User: The target is an excisionase-family DNA binding domain from Bacillota.

Target sequence: MIEDCRIYSAREIAKVLRVRLRTVYKMVEQNRIPYFRATENSQIRFAGWRIKQWITDDLMVNPKRKEPENESA

Starting nanobody sequence: QVQLVESGGGLVQAGGSLRLSCAASGFTFGARIMAWYRQAPGKEREWVAAILIAEGITRYADSVKGRFTISRDNAKNTVYLQMNSLKPEDTAVYYCNVDILGDDDERYNYWGQGTQVTVSA

The two are predicted to dock like this:
């Protein structure tokens, strides 16, 4: 289970999501999962509260991301 | 080497305010989650508040919500805890904390030396 106030590695995230590690890197490459780096040359890291929010918002089975509220702009 | 140095503790009357500071060095400040914990005599250390430095996202223990505010100053590599409406039960040593996942995928947890906060009735 992911804790809000914890930083995770890509390998840890892969285990939580039950996907291969390269799938996590692919999602990072495609900017489909929230991530950060400690420095520009350091490894990819993941904030727990961000991933929990992302699981709720982006992995929900309602992929109609046609943002009706966004359409007003 | 990681260093966390707390300051700003002291003696204050109930209802008063204090601002704690945690000066951080030895790691990339903006890419971390930093936290405040406290430990009263004879009790377990307890989490108080946390901030995701890069985004300014905050979380609070229920016992301090509405009274305490965690913030940061990225230019000074410093995290603050503004404590308002202090109560005698807030009396504790307050510790700054960072949890670093190293490049070796090992976890390193760093603590400051603590700063005493005493709230008199």
């Amino acid at each position: 289970m992911i804790e809000d106030c914890r930083i995770y590695s890509a390998r840890e995230i892969a285990k939580v999501l039950r996907v291969r590690l390269r799938t996590v890197y692919k999602m990072v490459e495609q900017n489909r999962i929230p991530y950060f780096r400690a420095t520009e040359n350091s490894q990819i890291r993941f904030a727990g509260w961000r991933i929990k929010q992302w699981i709720t918002d982006d992995l929900m089975v309602n992929p109609k991301r046609k943002e009706p509220e966004n359409e007003s702009a | 080497q990681v260093q966390l140095v707390e300051s700003g503790g002291g003696l204050v009357q109930a209802g008063g305010s204090l601002r704690l500071s945690c000066a951080a060095s030895g790691f990339t400040f903006g890419a971390r989650i930093m936290a405040w914990y406290r430990q009263a005599p004879g009790k377990e250390r307890e989490w108080v508040a946390a901030i995701l430095i890069a985004e300014g996202i905050t979380r609070y223990a229920d016992s301090v919500k509405g009274r305490f505010t965690i913030s940061r100053d990225n230019a000074k590599n410093t995290v603050y805890l503004q404590m308002n409406s202090l109560k005698p039960e807030d009396t504790a040593v307050y510790y700054c904390n960072v949890d670093i996942l190293g490049d070796d995928d090992e976890r390193y947890n760093y603590w400051g030396q603590g700063t005493q906060v005493t709230v008199s009735a």

Model: All structures and binding effects discussed here come from computer predictions, not from measurements.

User: Numbering sequentially along each chain, what does L to T at position 101, in the binder's CDR3, do?

Model: It comes out behind the starting design in the prediction. Neither version is placed reliably on the target, so contacts cannot explain the difference.

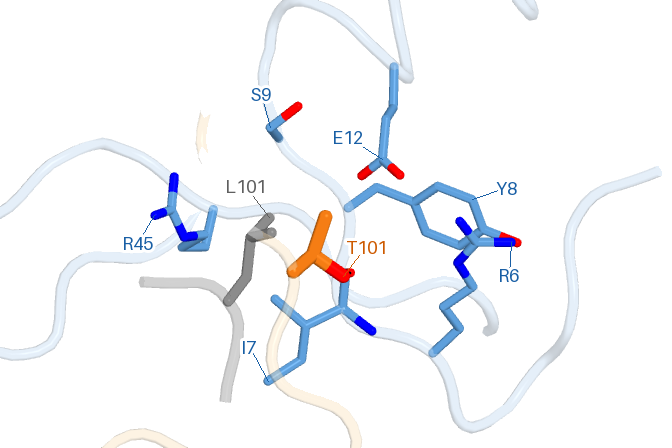
L to T at position 101 near target I7, Y8 and R45, with the old side chain gray, the new one orange and target residues blue. Only one of the repeated predictions is pictured each time, with dashes for its possible hydrogen bonds; some don't hold up in repeat predictions, and the text doesn't count them.

User: What about L to F at position 101?

Model: Predicted affinity falls here too, and the placement stays uncertain. Neither a small polar side chain nor an aromatic ring matches leucine, so the starting design remains the baseline.

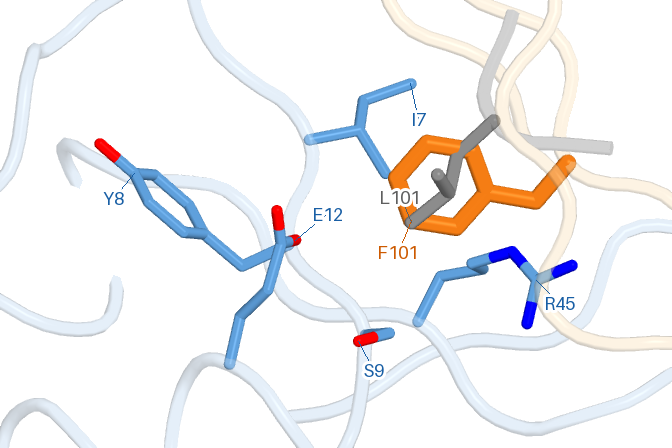
L to F at position 101, with target I7, Y8 and R45.

User: And R to W at position 107, also in CDR3?

Model: This variant is predicted to bind more weakly. It trades a positive charge for a bulky ring, but there is no dependable complex in which to trace the cost.

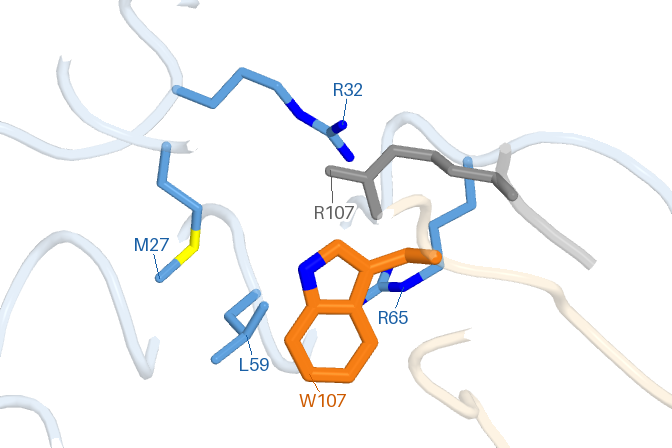
R to W at position 107, with the old binder overlaid on the new pose and target M27, R32, L59 and R65 drawn.

User: How does R to Y at position 59, in CDR2, fare?

Model: It falls behind in the prediction. The binder's position is still unresolved, so no particular contact can be blamed.

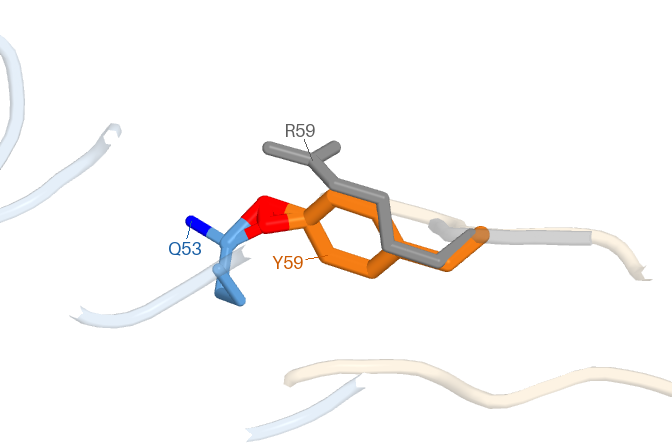
R to Y at position 59 beside target Q53, with the old binder overlaid on the new pose.

User: What happens with I to R at position 57, in the same loop?

Model: Predicted affinity is about unchanged, and the baseline stays. With both versions lacking a settled placement, the tie says little about this position's preferences.

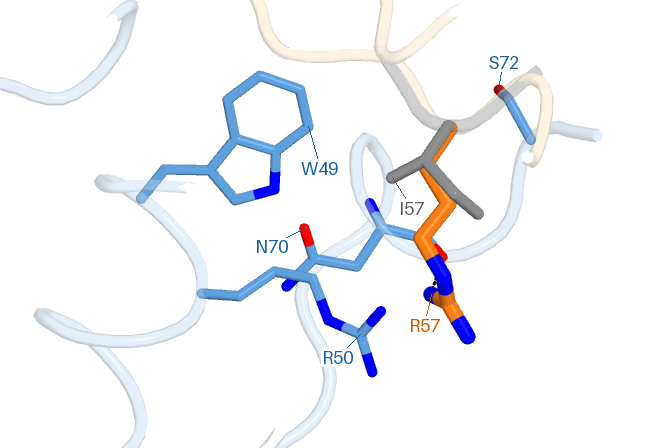
I to R at position 57 near target W49 and R50, with the old binder overlaid on the new pose.

User: And D to F at position 103, in CDR3?

Model: The prediction puts it behind. An acid gives way to a hydrophobic ring, but the modelled complex is too uncertain to show why that hurts.

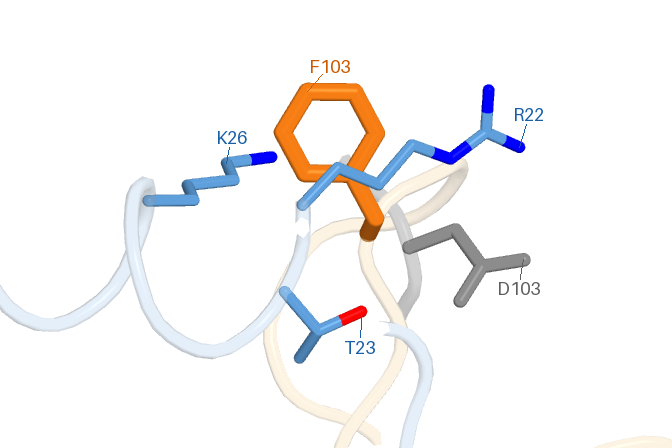
D to F at position 103 near target R22, T23 and K26, with the old binder overlaid on the new pose.

User: What does I to F at position 33, in CDR1, do?

Model: It comes out roughly level in the prediction and is not kept. The larger hydrophobic side chain leaves the docking unsettled.

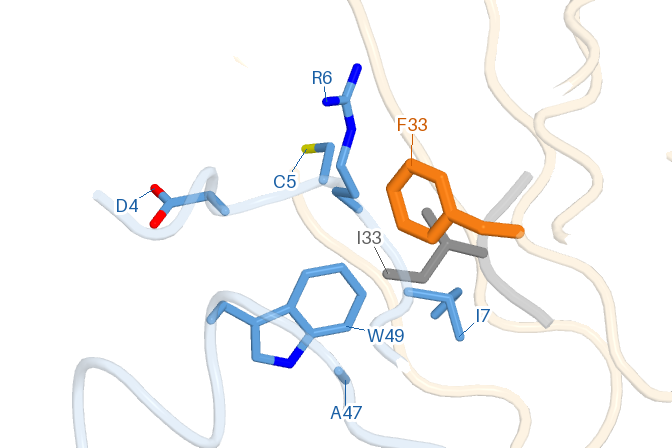
I to F at position 33, with target C5, I7, A47 and W49.

User: How about D to N at position 99, in CDR3?

Model: Predicted affinity rises sharply, and this variant becomes the baseline. The binder now sits in a well-defined position, with its N99 hydrogen bonding to the backbone of target C5, in a loop.

Asparagine is about the size of aspartate, but it is neutral and can donate a hydrogen bond. The gain may come from that donor, from no longer burying a negative charge, or from both.

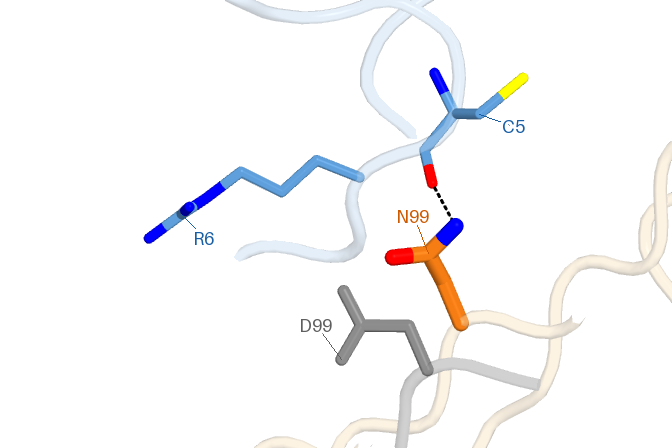
D to N at position 99, with target C5 and R6.

User: From there, what does L to Q at position 52, in CDR2, do?

Model: It is predicted to bind far more weakly. The binder's L52 rests against target F36, A47 and W49, and with glutamine the complex is no longer well defined. A polar amide is probably a poor substitute for leucine on this hydrophobic patch.

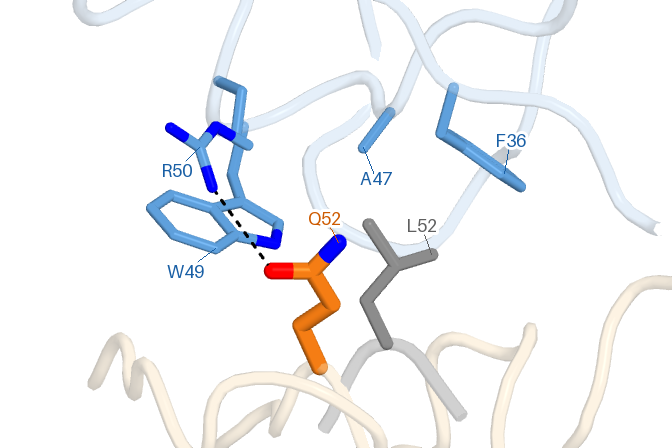
L to Q at position 52, with target F36, A47, W49 and R50.

User: And I to D at position 57?

Model: This comes out far behind in the prediction. The binder's I57 lies against target R50, in a helix. Aspartate forms a salt bridge with R50 and both touches and hydrogen bonds to target W49, but the binder's A31 loses its contacts with target I7, F36 and R45. The new polar contacts seem not to make up for disturbed packing elsewhere.

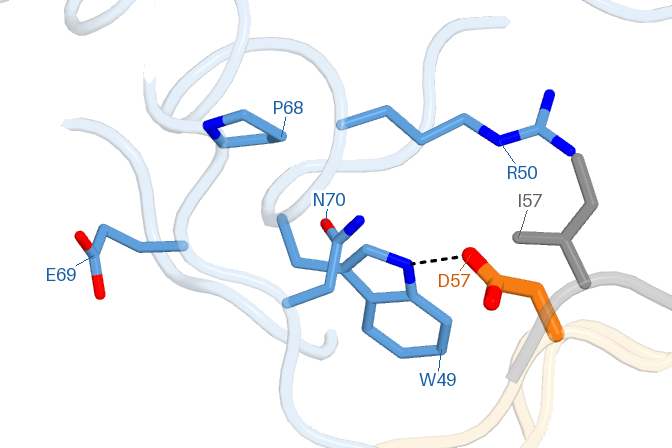
I to D at position 57, with target W49 and R50.

User: What about I to Y at position 33?

Model: Predicted affinity drops steeply. The binder's I33 nestles among target C5, I7, A47 and W49, while tyrosine keeps only C5 and I7. The binder's A50 and L52 also lose target W49, and the N99 hydrogen bond disappears. New contacts, from binder L52 to target I7 and binder A54 to target F36, suggest that the interface shifts to accommodate the ring and its hydroxyl.

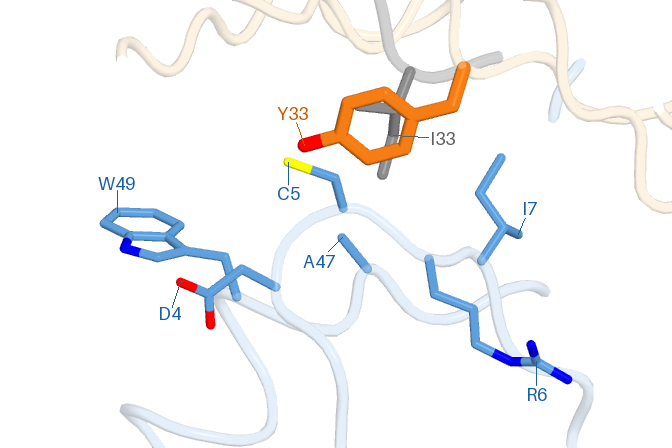
I to Y at position 33, with target C5, I7, A47 and W49.

User: How does A to S at position 31, in CDR1, turn out?

Model: It is predicted to bind more weakly. The binder's A31 touches target I7, F36 and R45, and serine lets go of R45. Nearby, binder I33 gains target R6 but loses A47. The added hydroxyl finds no hydrogen bond to the target, so it may be a burden in this largely nonpolar spot.

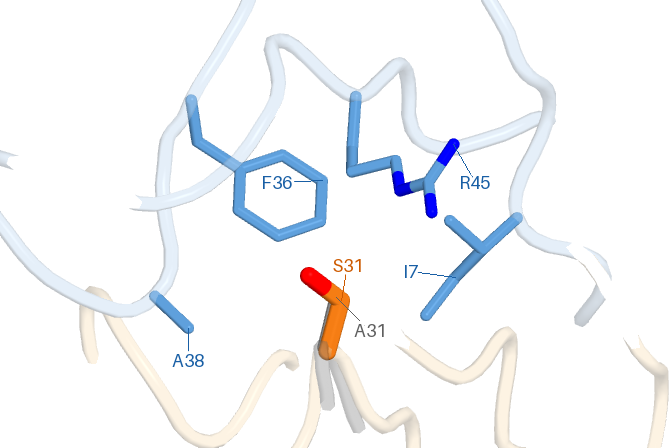
A to S at position 31, with target I7, F36 and R45.

User: And I to T at position 57?

Model: The prediction places it far behind. Isoleucine leans on target R50, whereas the threonine variant has no reliable placement. Together with the aspartate result, this suggests that short polar residues cannot replace isoleucine's packing. Arginine's earlier tie came before there was a defined interface to lose.

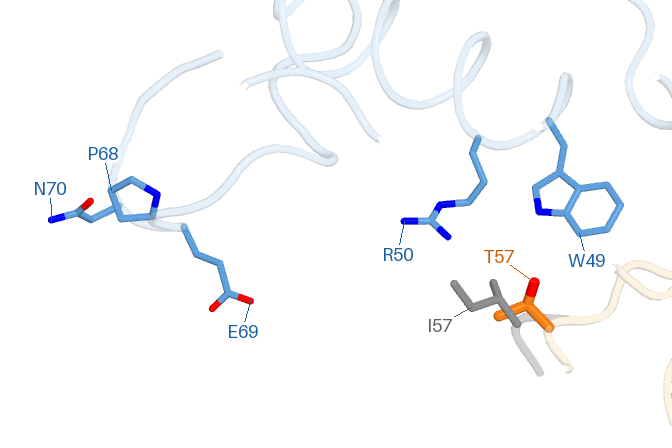
I to T at position 57, with target W49 and R50.

User: What does G to L at position 102, in CDR3, do?

Model: Predicted affinity rises, and the variant becomes the baseline, carrying both N99 and L102. Either residue at 102 hydrogen bonds to target R45 through its own backbone, and the leucine side chain adds no direct contact.

The changes lie elsewhere. Binder A54 gains target A38, and binder D103 now rests against target Q43 and hydrogen bonds to its backbone, replacing a bond from D103's own backbone. Leucine is less flexible in the backbone than glycine, so it may hold the loop in a helpful shape.

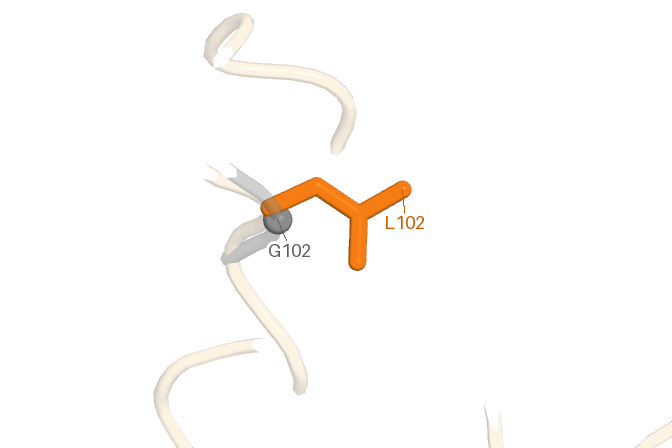
G to L at position 102, with no target residue near enough to be drawn.

User: What about D to G at position 105, further along that loop?

Model: It is predicted to bind much more weakly. The binder's D105 forms a salt bridge with target R45, which glycine only grazes. Binder A54 also loses target A38, although the framework's W47 picks up target C5. Losing the charge pair is the likeliest cause, perhaps along with a looser loop.

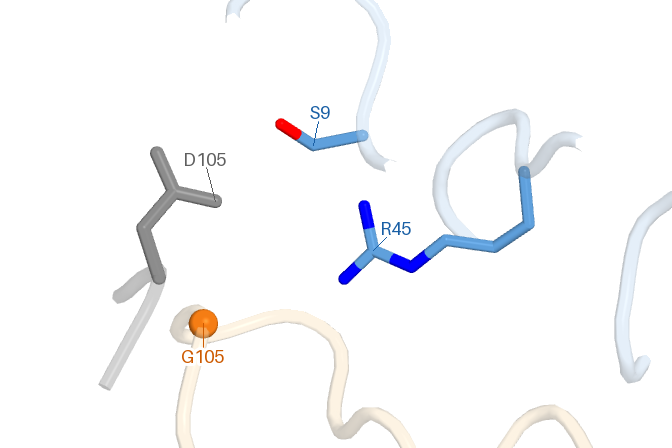
D to G at position 105, with target S9 and R45.

User: And A to Y at position 54, in CDR2?

Model: Predicted affinity falls. The binder's A54 fits against target F36 and A38, but tyrosine retains only A38. The ring appears too large to tuck in where the methyl group does.

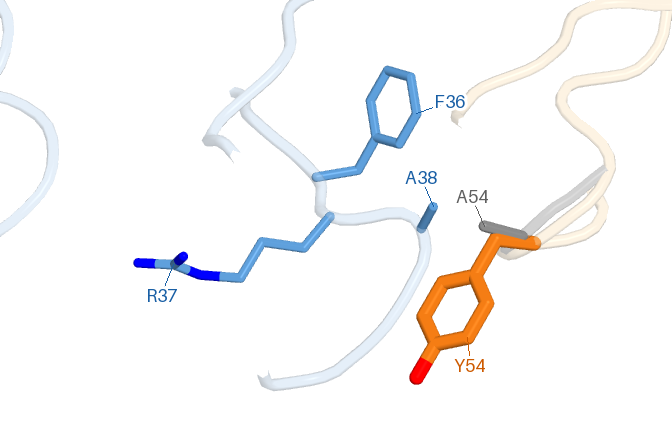
A to Y at position 54, with target F36, R37 and A38.

User: How does L to W at position 52 fare?

Model: It comes out far behind in the prediction. Leucine's fit against target F36, A47 and W49 gives way to an uncertain placement. Since both glutamine and tryptophan do badly, the site seems to need leucine's size and shape as well as its nonpolar character.

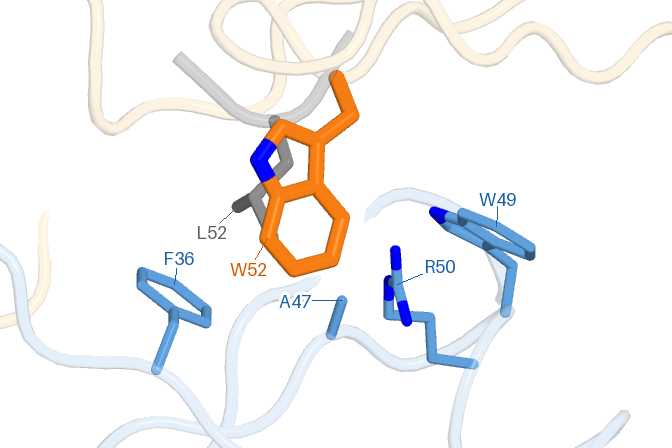
L to W at position 52, with target F36, A47, W49 and R50.

User: What does I to Y at position 33 do now that L102 is present?

Model: Again, predicted affinity falls heavily. Isoleucine contacts target C5, I7, A47 and W49, and this time tyrosine leaves no trustworthy complex at all. The result supports a snug site, though phenylalanine's tie in the poorly placed starting design leaves open whether the ring or the hydroxyl is the problem.

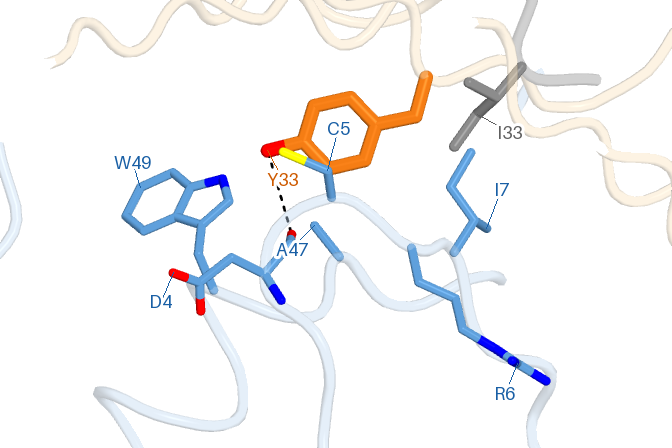
I to Y at position 33 in the L102 background, with target C5, I7, A47 and W49.

User: And R to D at position 107?

Model: This variant is predicted to bind far more weakly. The binder's R107 forms a salt bridge with target E12, in a helix, hydrogen bonds to the backbone of I7 and lies against R6 despite their like charges. With aspartate, the placement becomes uncertain.

An acid might suit R6, but it would repel E12 and lacks arginine's reach and hydrogen bond donors. Those probably matter more, which also fits tryptophan's earlier loss.

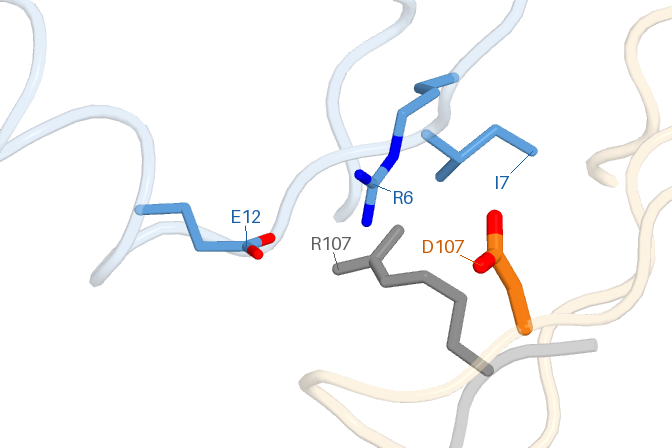
R to D at position 107, with target R6, I7 and E12.

User: Which design is best overall?

Model: It is the one with D to N at position 99 and G to L at position 102. It has a confidently modelled interface and is predicted to bind far more tightly than the start.

Final sequence: QVQLVESGGGLVQAGGSLRLSCAASGFTFGARIMAWYRQAPGKEREWVAAILIAEGITRYADSVKGRFTISRDNAKNTVYLQMNSLKPEDTAVYYCNVNILLDDDERYNYWGQGTQVTVSA

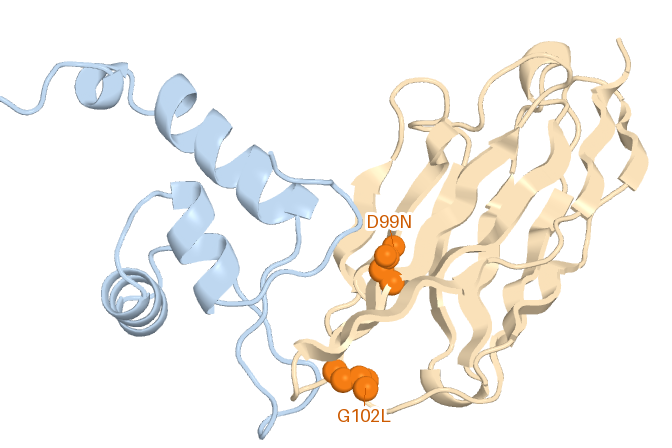
The final complex, with the target pale blue, the binder pale orange and the changed side chains, N99 and L102, as orange spheres.

User: What does this target want from a binder?

Model: The predictions favor compact nonpolar side chains against the target's patch of I7, F36, A47 and W49. On the binder, that means isoleucine at 33, leucine at 52 and alanine at 31 and 54, with isoleucine at 57 against target R50. L101 also lies against target I7, Y8 and R45.

Around that patch, they favor matched polar partners: a neutral amide at 99 for the target's C5 backbone, an acid at 105 for target R45, and arginine at 107 for target E12 and the I7 backbone. Binder R59 pairs with target D4 and binder D103 meets S42 and Q43, though these and L101 are varied only before the placement is clear. Leucine is preferred to glycine at 102, apparently for loop shape.

The predictions argue against tyrosine at 33 or 54, tryptophan at 52, polar replacements at 31 or 52, and short polar residues at 57. They also disfavor an acid at 99 and removing or reversing the charges at 105 and 107.